# Reading a minibinder interface, one candidate at a time

The target is a PqqD family protein from Neisseriales.

Target sequence: MLEINPTKKIQRIDKDVTETEVEGSVVLLHIENGQYYNFNKTGSDLWNGLAQPLSMNELVKLIVDKYSITTDDCQKDILVWLNDAFEHKLIQFVD

Starting binder: MNFYMFVYKPDEDDDAEEIIKNLATAVARSILKENFGGDEDDAETAKYYRKVAKKIEELFSRFL

This is the structural model for those sequences.
Amino acid sequence: MLEINPTKKIQRIDKDVTETEVEGSVVLLHIENGQYYNFNKTGSDLWNGLAQPLSMNELVKLIVDKYSITTDDCQKDILVWLNDAFEHKLIQFVD
Amino acid sequence: MNFYMFVYKPDEDDDAEEIIKNLATAVARSILKENFGGDEDDAETAKYYRKVAKKIEELFSRFL
Repeated sequence: MLEINPTKKIQRIDKDVTETEVEGSVVLLHIENGQYYNFNKTGSDLWNGLAQPLSMNELVKLIVDKYSITTDDCQKDILVWLNDAFEHKLIQFVD
Repeated sequence: MNFYMFVYKPDEDDDAEEIIKNLATAVARSILKENFGGDEDDAETAKYYRKVAKKIEELFSRFL
């Protein structure tokens, strides 16, 4: 499990990736490695939020605001998703 | 709250038709589970499958 600095900006790795969306659910094709990814609605909200660089704290706030829940309701689950996305090289930190 | 990522890597022998079938099935089931609590209805599954398959075909046509 990566330790993620919660204030450091995260950005998509968009090169050679294309996407479509069905019923709020994103489907990605990564051309170079020939892998496909699908996010559910909440995972798609994280991906769509990263259309511009955001930190983990900003992503948590986005979800808290959209779903009218608390940080404690989502923070650990967002961290898990981010670690998976880092592992698959879908996102990276901004220096 | 559930943040889901499905990863699909096709077998090297899979053609475009098999890739679309496998991915559309998984995506359609995921959508159905979120919208209807995971109760599968053949008619609802087929509806979402067709939507997803069409979108994936459009995605492929952008690269080919």

Every structure and outcome here is a computed prediction, and none has been confirmed by experiment.

## 1. L59M + F63V

On the binder's second helix, L59 touches target T18 and E19, and F63 touches target T18, L29 and I31. What does L59M + F63V do?

Prediction: The candidate ranks higher and becomes the running best. M59 keeps the leucine's partners and adds target T20, L29 and Y36, while V63 gives up L29. Flexible methionine probably fills this surface better, perhaps using room the phenylalanine vacates, though neither substitution is tested alone.

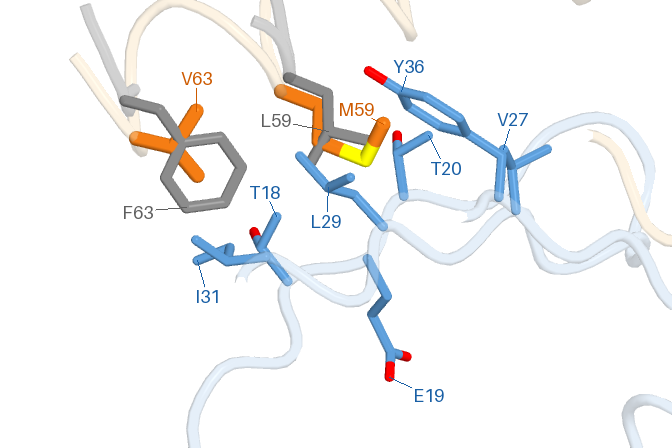
L59M + F63V beside target T18, E19, T20, L29, I31 and Y36, with old side chains gray, new ones orange and target residues blue. Each close-up shows one of several predicted models, with close polar atoms joined by dashes; the text goes by what most predictions agree on, which may be fewer bonds.

## 2. I19Q + V52I

Binder I19, on the first helix, rests against target Y36, and V52, on the second, against target V22. How does I19Q + V52I compare?

Prediction: It scores below the running best and is dropped. I52 still meets V22, but Q19 only grazes Y36. Binder I31 also loses target V22 and E23, and M59 loses target L29, suggesting a looser fit of both helices.

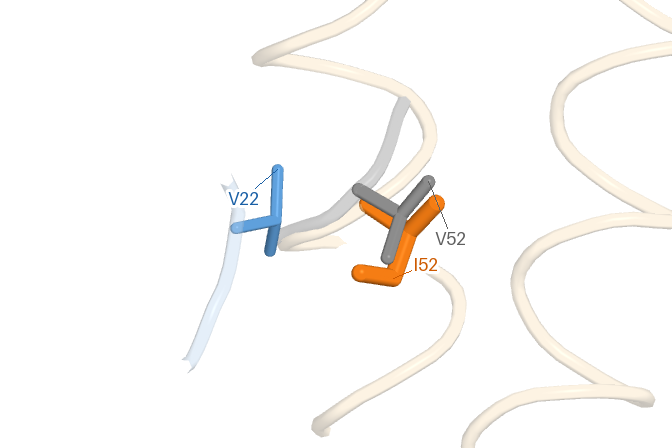
V52I beside target V22.

## 3. F6K + L23F

F6, in the binder's strand, lies against target N38 and hydrogen-bonds to its backbone. L23, on the first helix, touches target V27 and Y36. What follows from F6K + L23F?

Prediction: The pair is computed to be unfavorable and is set aside. F23 adds target Y37 and N38, while K6 retains only the backbone bond. Losing the ring at position 6 may outweigh the additions, or F23 may crowd the site.

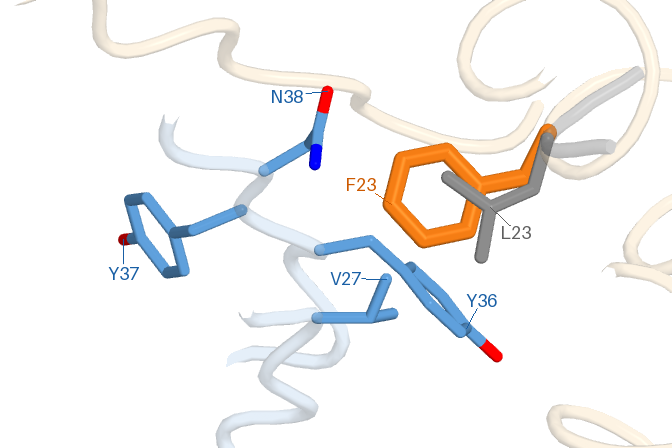
L23F with target V27, Y36, Y37 and N38.

## 4. N2A + Y8F + I19V + F60K

Binder N2 bonds through its backbone to target N40 and T42, while binder Y8, I19 and F60 gather around target Y36. Where does N2A + Y8F + I19V + F60K land?

Prediction: It ranks about level, so the running best stands. A2 and F8 preserve the backbone bonds, F8 and V19 still touch Y36, and K60 hydrogen-bonds to it. These positions seem to allow some variation while Y36 stays engaged.

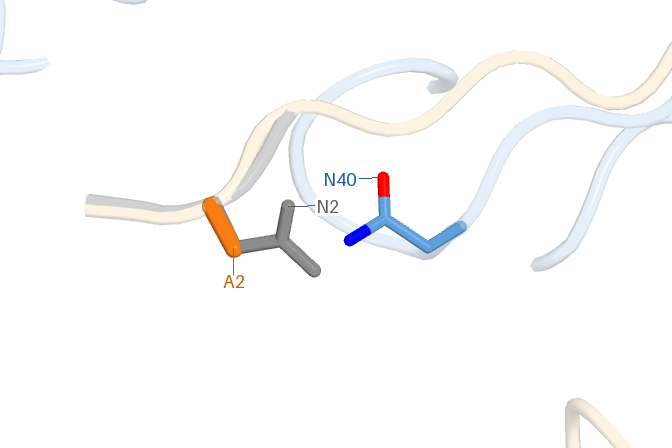
N2A beside target N40.

## 5. F3N + K55Q

F3, in the binder's opening loop, sits among target T42, L46, I63, C74, D77, I78 and W81. K55, on the second helix, skims target T20, E21 and V22. What happens with F3N + K55Q?

Prediction: This candidate is predicted to diminish binding and is not kept. Q55 gains hydrogen bonds to T20 and the E21 backbone, but N3 leaves the pocket, and binder M1 loses target T42, Y67 and I69. A small polar amide is probably a poor substitute for a ring in so hydrophobic a site.

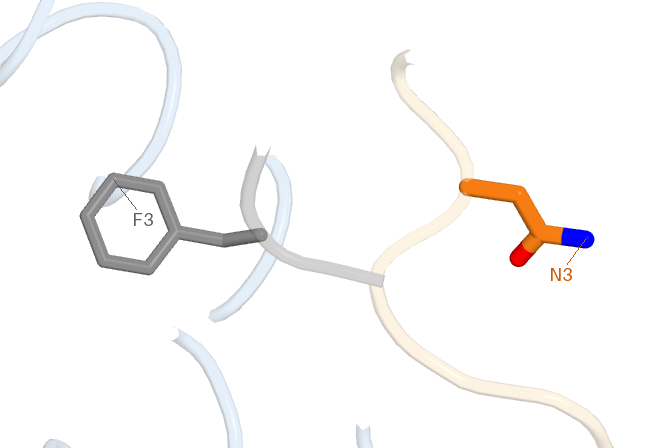
F3N, with the earlier binder laid onto the new pose.

## 6. I19L + M59Q

Binder I19 and M59 approach target Y36 from different helices, and M59 also covers target T18, E19, T20 and L29. How does I19L + M59Q fare?

Prediction: It ranks far lower and is discarded. L19 still meets Y36, but Q59 holds only T20, and binder R62 loses its hydrogen bond to the E19 backbone. Glutamine is close to methionine in length, so its polarity is a likely culprit, though I19L may contribute.

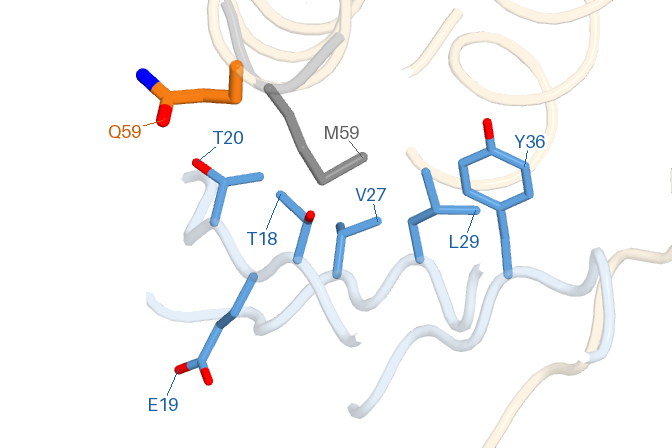
M59Q with target T18, E19, T20, V27, L29 and Y36.

## 7. Y4E + F6H + D13K + K55L

Binder Y4 and F6 lie against target N40 and N38, respectively, and pair with their backbones. Binder D13, in a loop, has no steady partner, and K55 skims target T20 to V22. What about Y4E + F6H + D13K + K55L?

Prediction: The set is inferior by the score, leaving the running best in place. E4 preserves the N40 contacts and L55 settles against V22, but H6 keeps only its backbone bond. Smaller, more polar histidine may cover N38 less well.

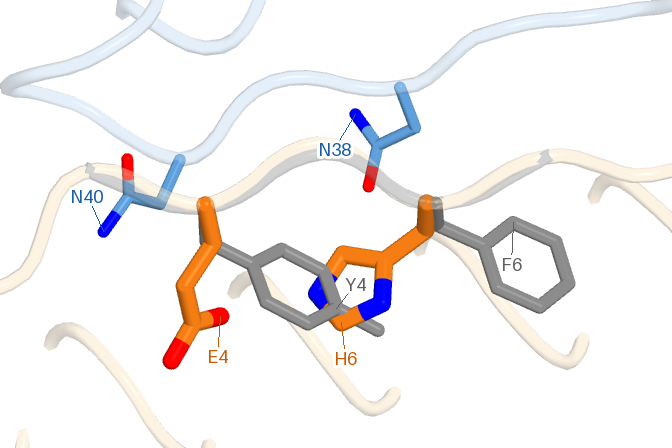
Y4E + F6H beside target N38 and N40.

## 8. F3Y + V7N

Binder F3 fills the pocket around target L46 and W81, and strand residue V7 touches target Y37 and H88. What is the effect of F3Y + V7N?

Prediction: The pair scores below the running best and is dropped. Y3 gains target G43 but loses I63 and C74, and binder M1 loses its backbone bond to target D73. The added hydroxyl may shift the ring. N7 keeps valine's partners, though it offers them a more polar surface.

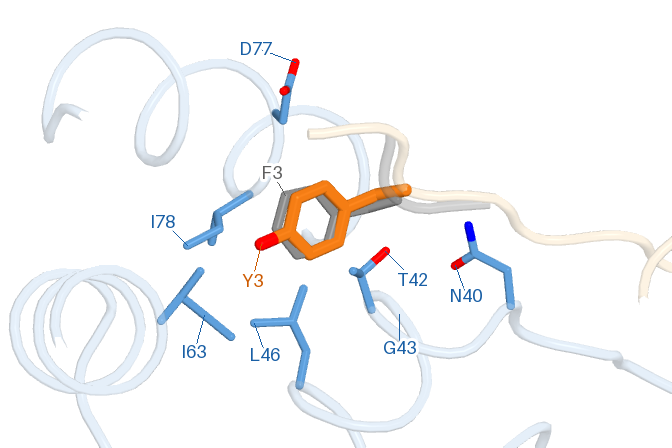
F3Y among target T42, G43, L46, I63, D77 and I78.

## 9. K9V + L23E

K9, just past the binder's strand, touches target Q35, and binder L23 meets target V27 and Y36. Where does K9V + L23E rank?

Prediction: Far lower, and it is not retained. The binder cannot be placed reliably, so its new contacts are unknown. A charged glutamate facing a nonpolar patch is one plausible cause.

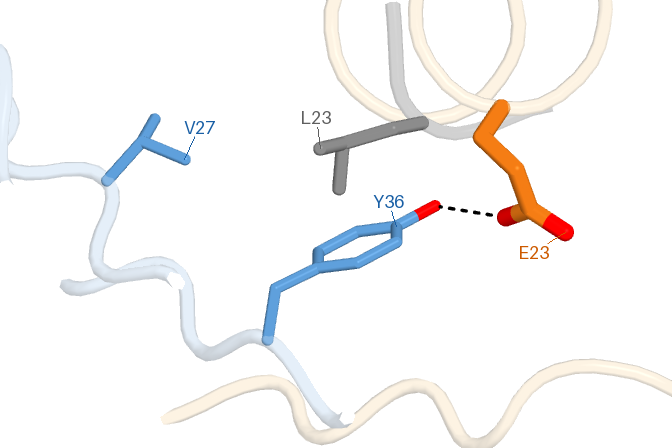
L23E with target V27 and Y36.

## 10. Y4E + Y48I

Binder Y4 runs alongside target N40, and Y48, on the second helix, leans on target E23. What comes of replacing both rings in Y4E + Y48I?

Prediction: The ranking is essentially unchanged, and the running best stays. E4 maintains the N40 contacts, while I48 scarcely reaches E23. Neither ring appears essential, and position 4 probably works mainly through its backbone.

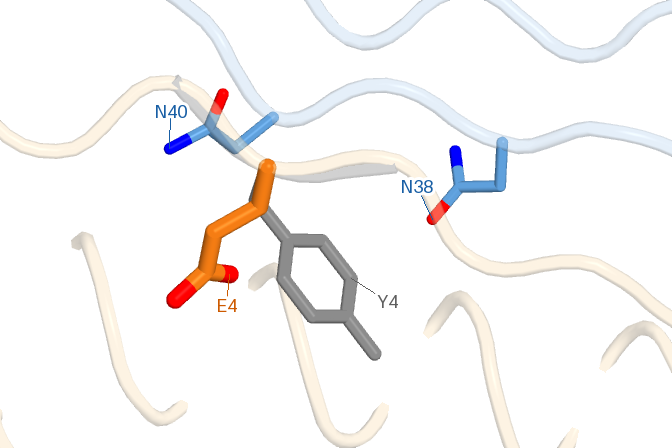
Y4E beside target N38 and N40.

## 11. F6L + P10V + I31L + V63S

Binder F6 meets target N38, and loop residue P10 meets target Y36. On the binder's helices, I31 touches target V22, E23 and S25, and V63 touches target T18 and I31. How does F6L + P10V + I31L + V63S do?

Prediction: It is computed to be strongly unfavorable and is set aside. V10 adds a backbone bond to target G34, but L6 keeps only its backbone bond, L31 loses S25, and S63 makes only glancing contact. Several small losses of nonpolar coverage may add up.

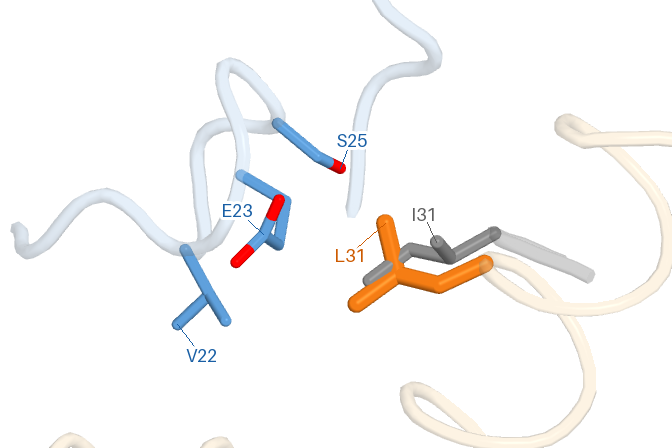
Binder I31L with target V22, E23 and S25.

## 12. V7R + K9L + P10Y + V52R

Binder V7 touches target Y37 and H88, while binder K9, P10 and V52 meet target Q35, Y36 and V22, respectively. What does V7R + K9L + P10Y + V52R bring?

Prediction: The candidate scores far below the running best and is discarded. No dependable arrangement of the complex emerges, so contacts cannot explain the result. Long, charged arginines may fit badly where compact valines sit.

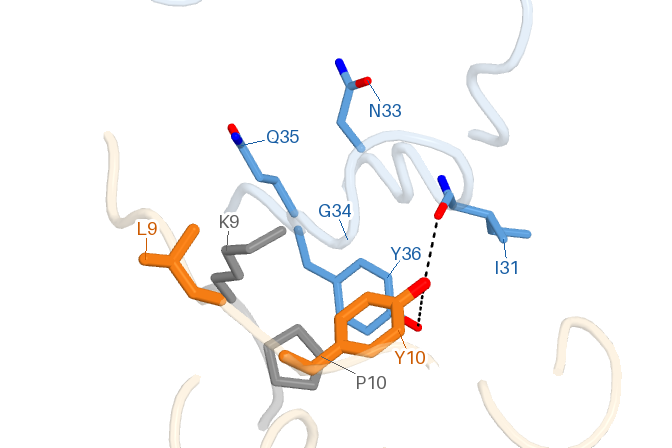
P10Y + K9L near target I31, N33, G34, Q35 and Y36.

## 13. Y4E + F6N + I19K + D41T

Binder Y4, F6 and I19 contact target N40, N38 and Y36, respectively, while D41, in a binder loop, has no steady partner. How does Y4E + F6N + I19K + D41T compare?

Prediction: It ranks lower and is not kept. E4 and T41 leave their contacts as before, but N6 retains only the backbone bond and K19 hardly reaches Y36. This echoes earlier candidates, suggesting that polar side chains suit positions 6 and 19 poorly.

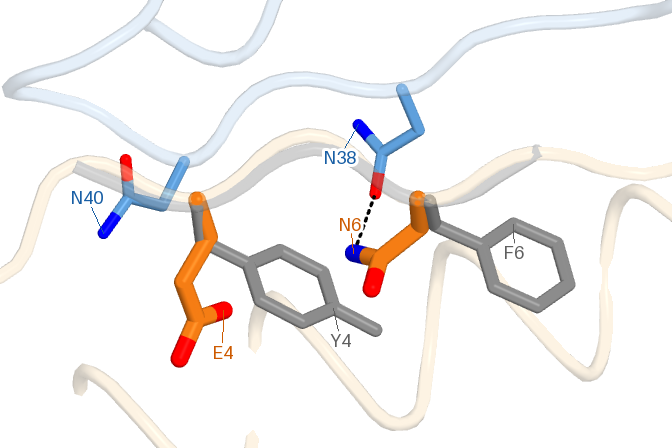
Y4E + F6N beside target N38 and N40.

## 14. N2Y + P10S + E34R + Y48D

Binder N2 bonds to target N40 and T42, and E34, late in the first helix, also touches N40. Binder P10 and Y48 meet target Y36 and E23. What results from N2Y + P10S + E34R + Y48D?

Prediction: Binding is predicted to diminish sharply, and the running best holds. The binder's placement is too uncertain to read. D48 might repel E23, and R34 might repel nearby target K41, but both ideas are conjecture.

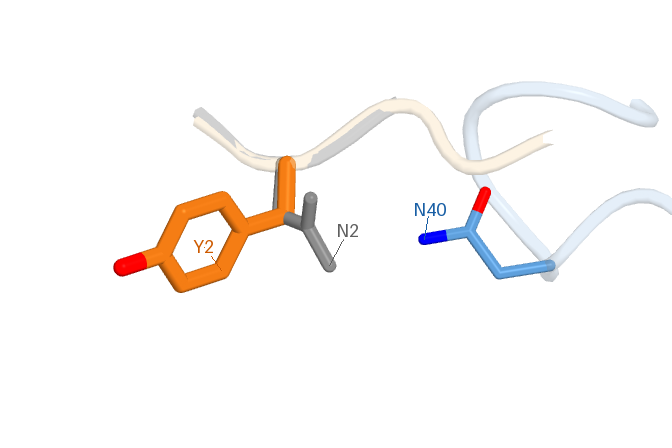
N2Y with target N40.

## 15. Y4E + K9R + E34D + N35L

Binder Y4 and E34 both touch target N40, K9 meets target Q35, and N35, on the first helix, brushes target K41. Where does Y4E + K9R + E34D + N35L land?

Prediction: Superior by the score, it becomes the running best with all four substitutions. R9 adds a hydrogen bond to Q35, and D34 trades its N40 contact for a hydrogen bond to the K41 backbone. E4 holds N40, while L35 has no steady partner. The new polar bonds plausibly help, but no single substitution can take the credit.

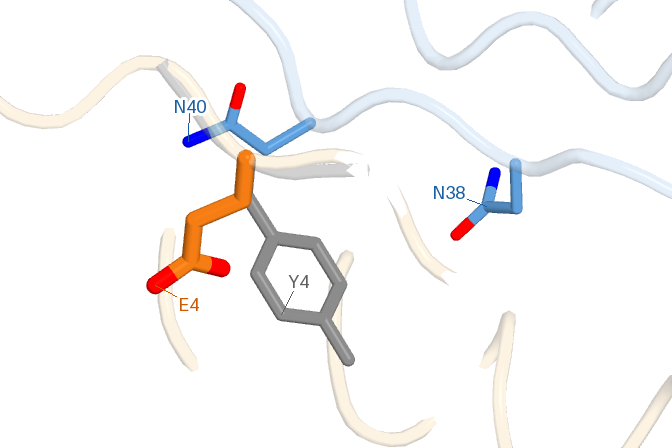
Y4E with target N38 and N40.

## 16. M1L + F6H + L23F + A26D

Binder M1 lies against target T42, Y67 and I69, and its backbone bonds to target D73 and D77. Binder F6 and L23 meet target N38 and Y36, while A26, on the first helix, has no steady contact. What about M1L + F6H + L23F + A26D?

Prediction: It ranks far below the new running best and is dropped. L1 loses the backbone bonds, H6 keeps only its backbone link to N38, and binder M59 loses Y36. F23 adds target V27 and N38, apparently without compensating, and D26 finds no partner.

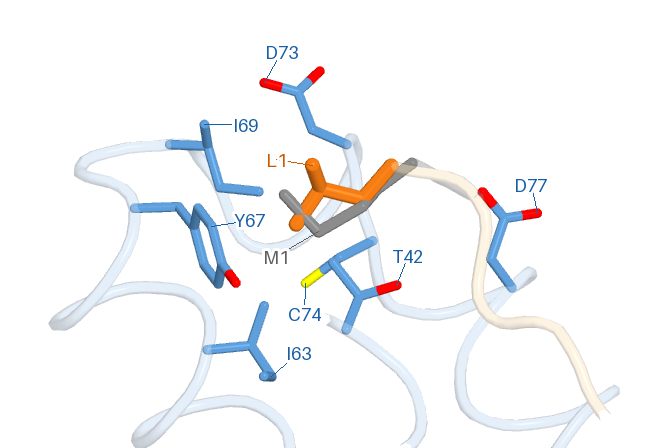
M1L among target T42, Y67, I69, D73 and D77.

## 17. E4A + R9W + D34E + R62Y

Binder E4 pairs with target N40, and binder R9, D34 and R62 hydrogen-bond to target Q35, the K41 backbone and the E19 backbone, respectively. How does E4A + R9W + D34E + R62Y fare?

Prediction: The set is far inferior by the score and is not retained. A4 preserves the N40 contacts, but the hydrogen bonds at the other three positions disappear, and M59 loses target Y36. Mere contact from W9 and E34 seems a poor exchange for directed polar bonds.

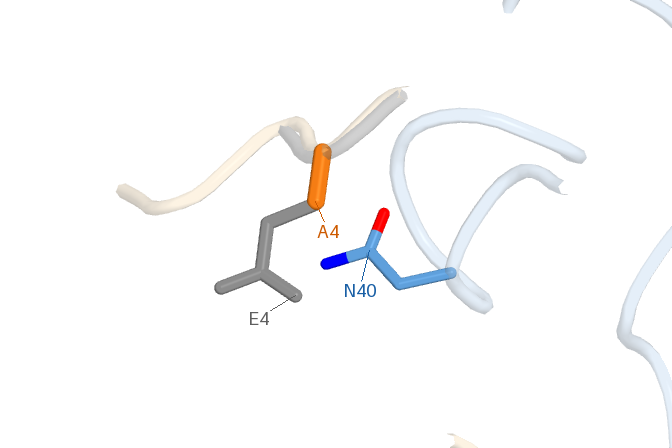
E4A beside target N40.

## 18. M5I + L23M

M5, in the binder's strand, reaches among target F39, W81, D84, A85 and L90, and binder L23 touches target Y36. What does M5I + L23M do?

Prediction: It is computed to be highly unfavorable, so the running best stands. I5 gains target Y37 but loses L90, while M23 still meets Y36. Branched isoleucine may not reach as deep as methionine, though such modest contact changes do not fully explain so large a drop.

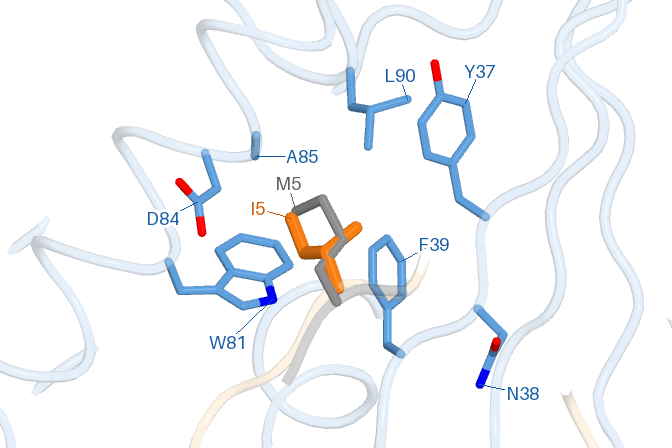
M5I among target Y37, F39, W81, D84, A85 and L90.

## 19. F3Y + M59Y

Binder F3 occupies the pocket that includes target I63 and C74, and M59 spans target T18, E19, T20, L29 and Y36. What follows from F3Y + M59Y?

Prediction: The pair scores far below the running best and is set aside. Y3 again loses I63 and C74. Y59 hydrogen-bonds to T18 but gives up T20, L29 and Y36, suggesting that a rigid ring cannot follow this surface as methionine does.

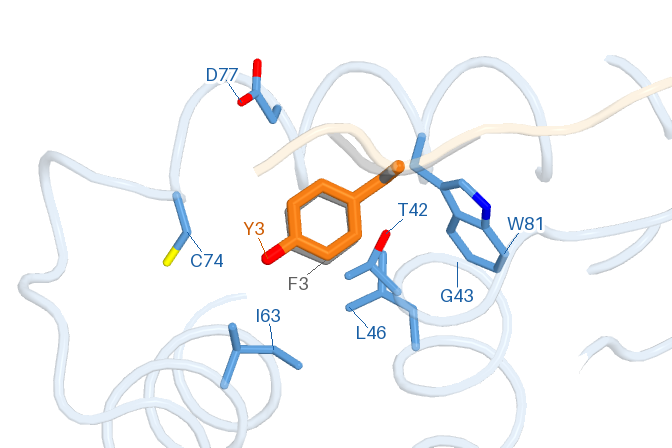
F3Y among target T42, G43, L46, I63, C74, D77 and W81.

## What this target asks of a binder

The overall best is candidate 15, which carries L59M + F63V together with Y4E + K9R + E34D + N35L. It ranks far higher than the start, and its interface is predicted with confidence.

Final binder: MNFEMFVYRPDEDDDAEEIIKNLATAVARSILKDLFGGDEDDAETAKYYRKVAKKIEEMFSRVL

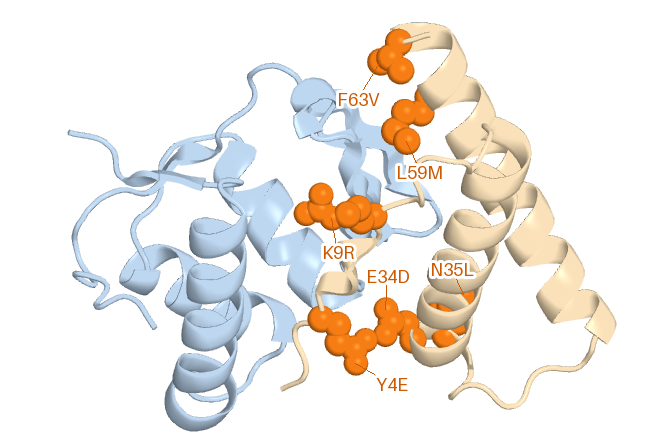
The whole final complex, with the target pale blue, the binder pale orange and side chains that differ from the start as orange spheres.

Because every candidate combines substitutions, preferences at single positions are inferences. The predictions favor a binder whose backbone at positions 4, 6 and 8 pairs with target N40, N38 and Y36, anchored by hydrophobic side chains: M1 beside target Y67 and I69, F3 in the pocket of target L46, I63 and W81, M5 reaching target F39 and L90, and F6 over N38.

From the binder's helices, they favor nonpolar residues at 19 and 23 against target Y36, and flexible methionine at 59 alongside compact valine at 63. Around these, they favor the hydrogen bonds of R9, D34 and R62 to target Q35, K41 and E19. Binder position 4 appears to accept either tyrosine or glutamate.

The predictions argue against asparagine or tyrosine at binder position 3, replacing the phenylalanine at 6, polar residues at 7, 19 or 23, and glutamine or tyrosine at 59. Even swaps that look conservative, such as M1L and M5I, occur in candidates that rank far lower, so shape appears to matter along with hydrophobicity.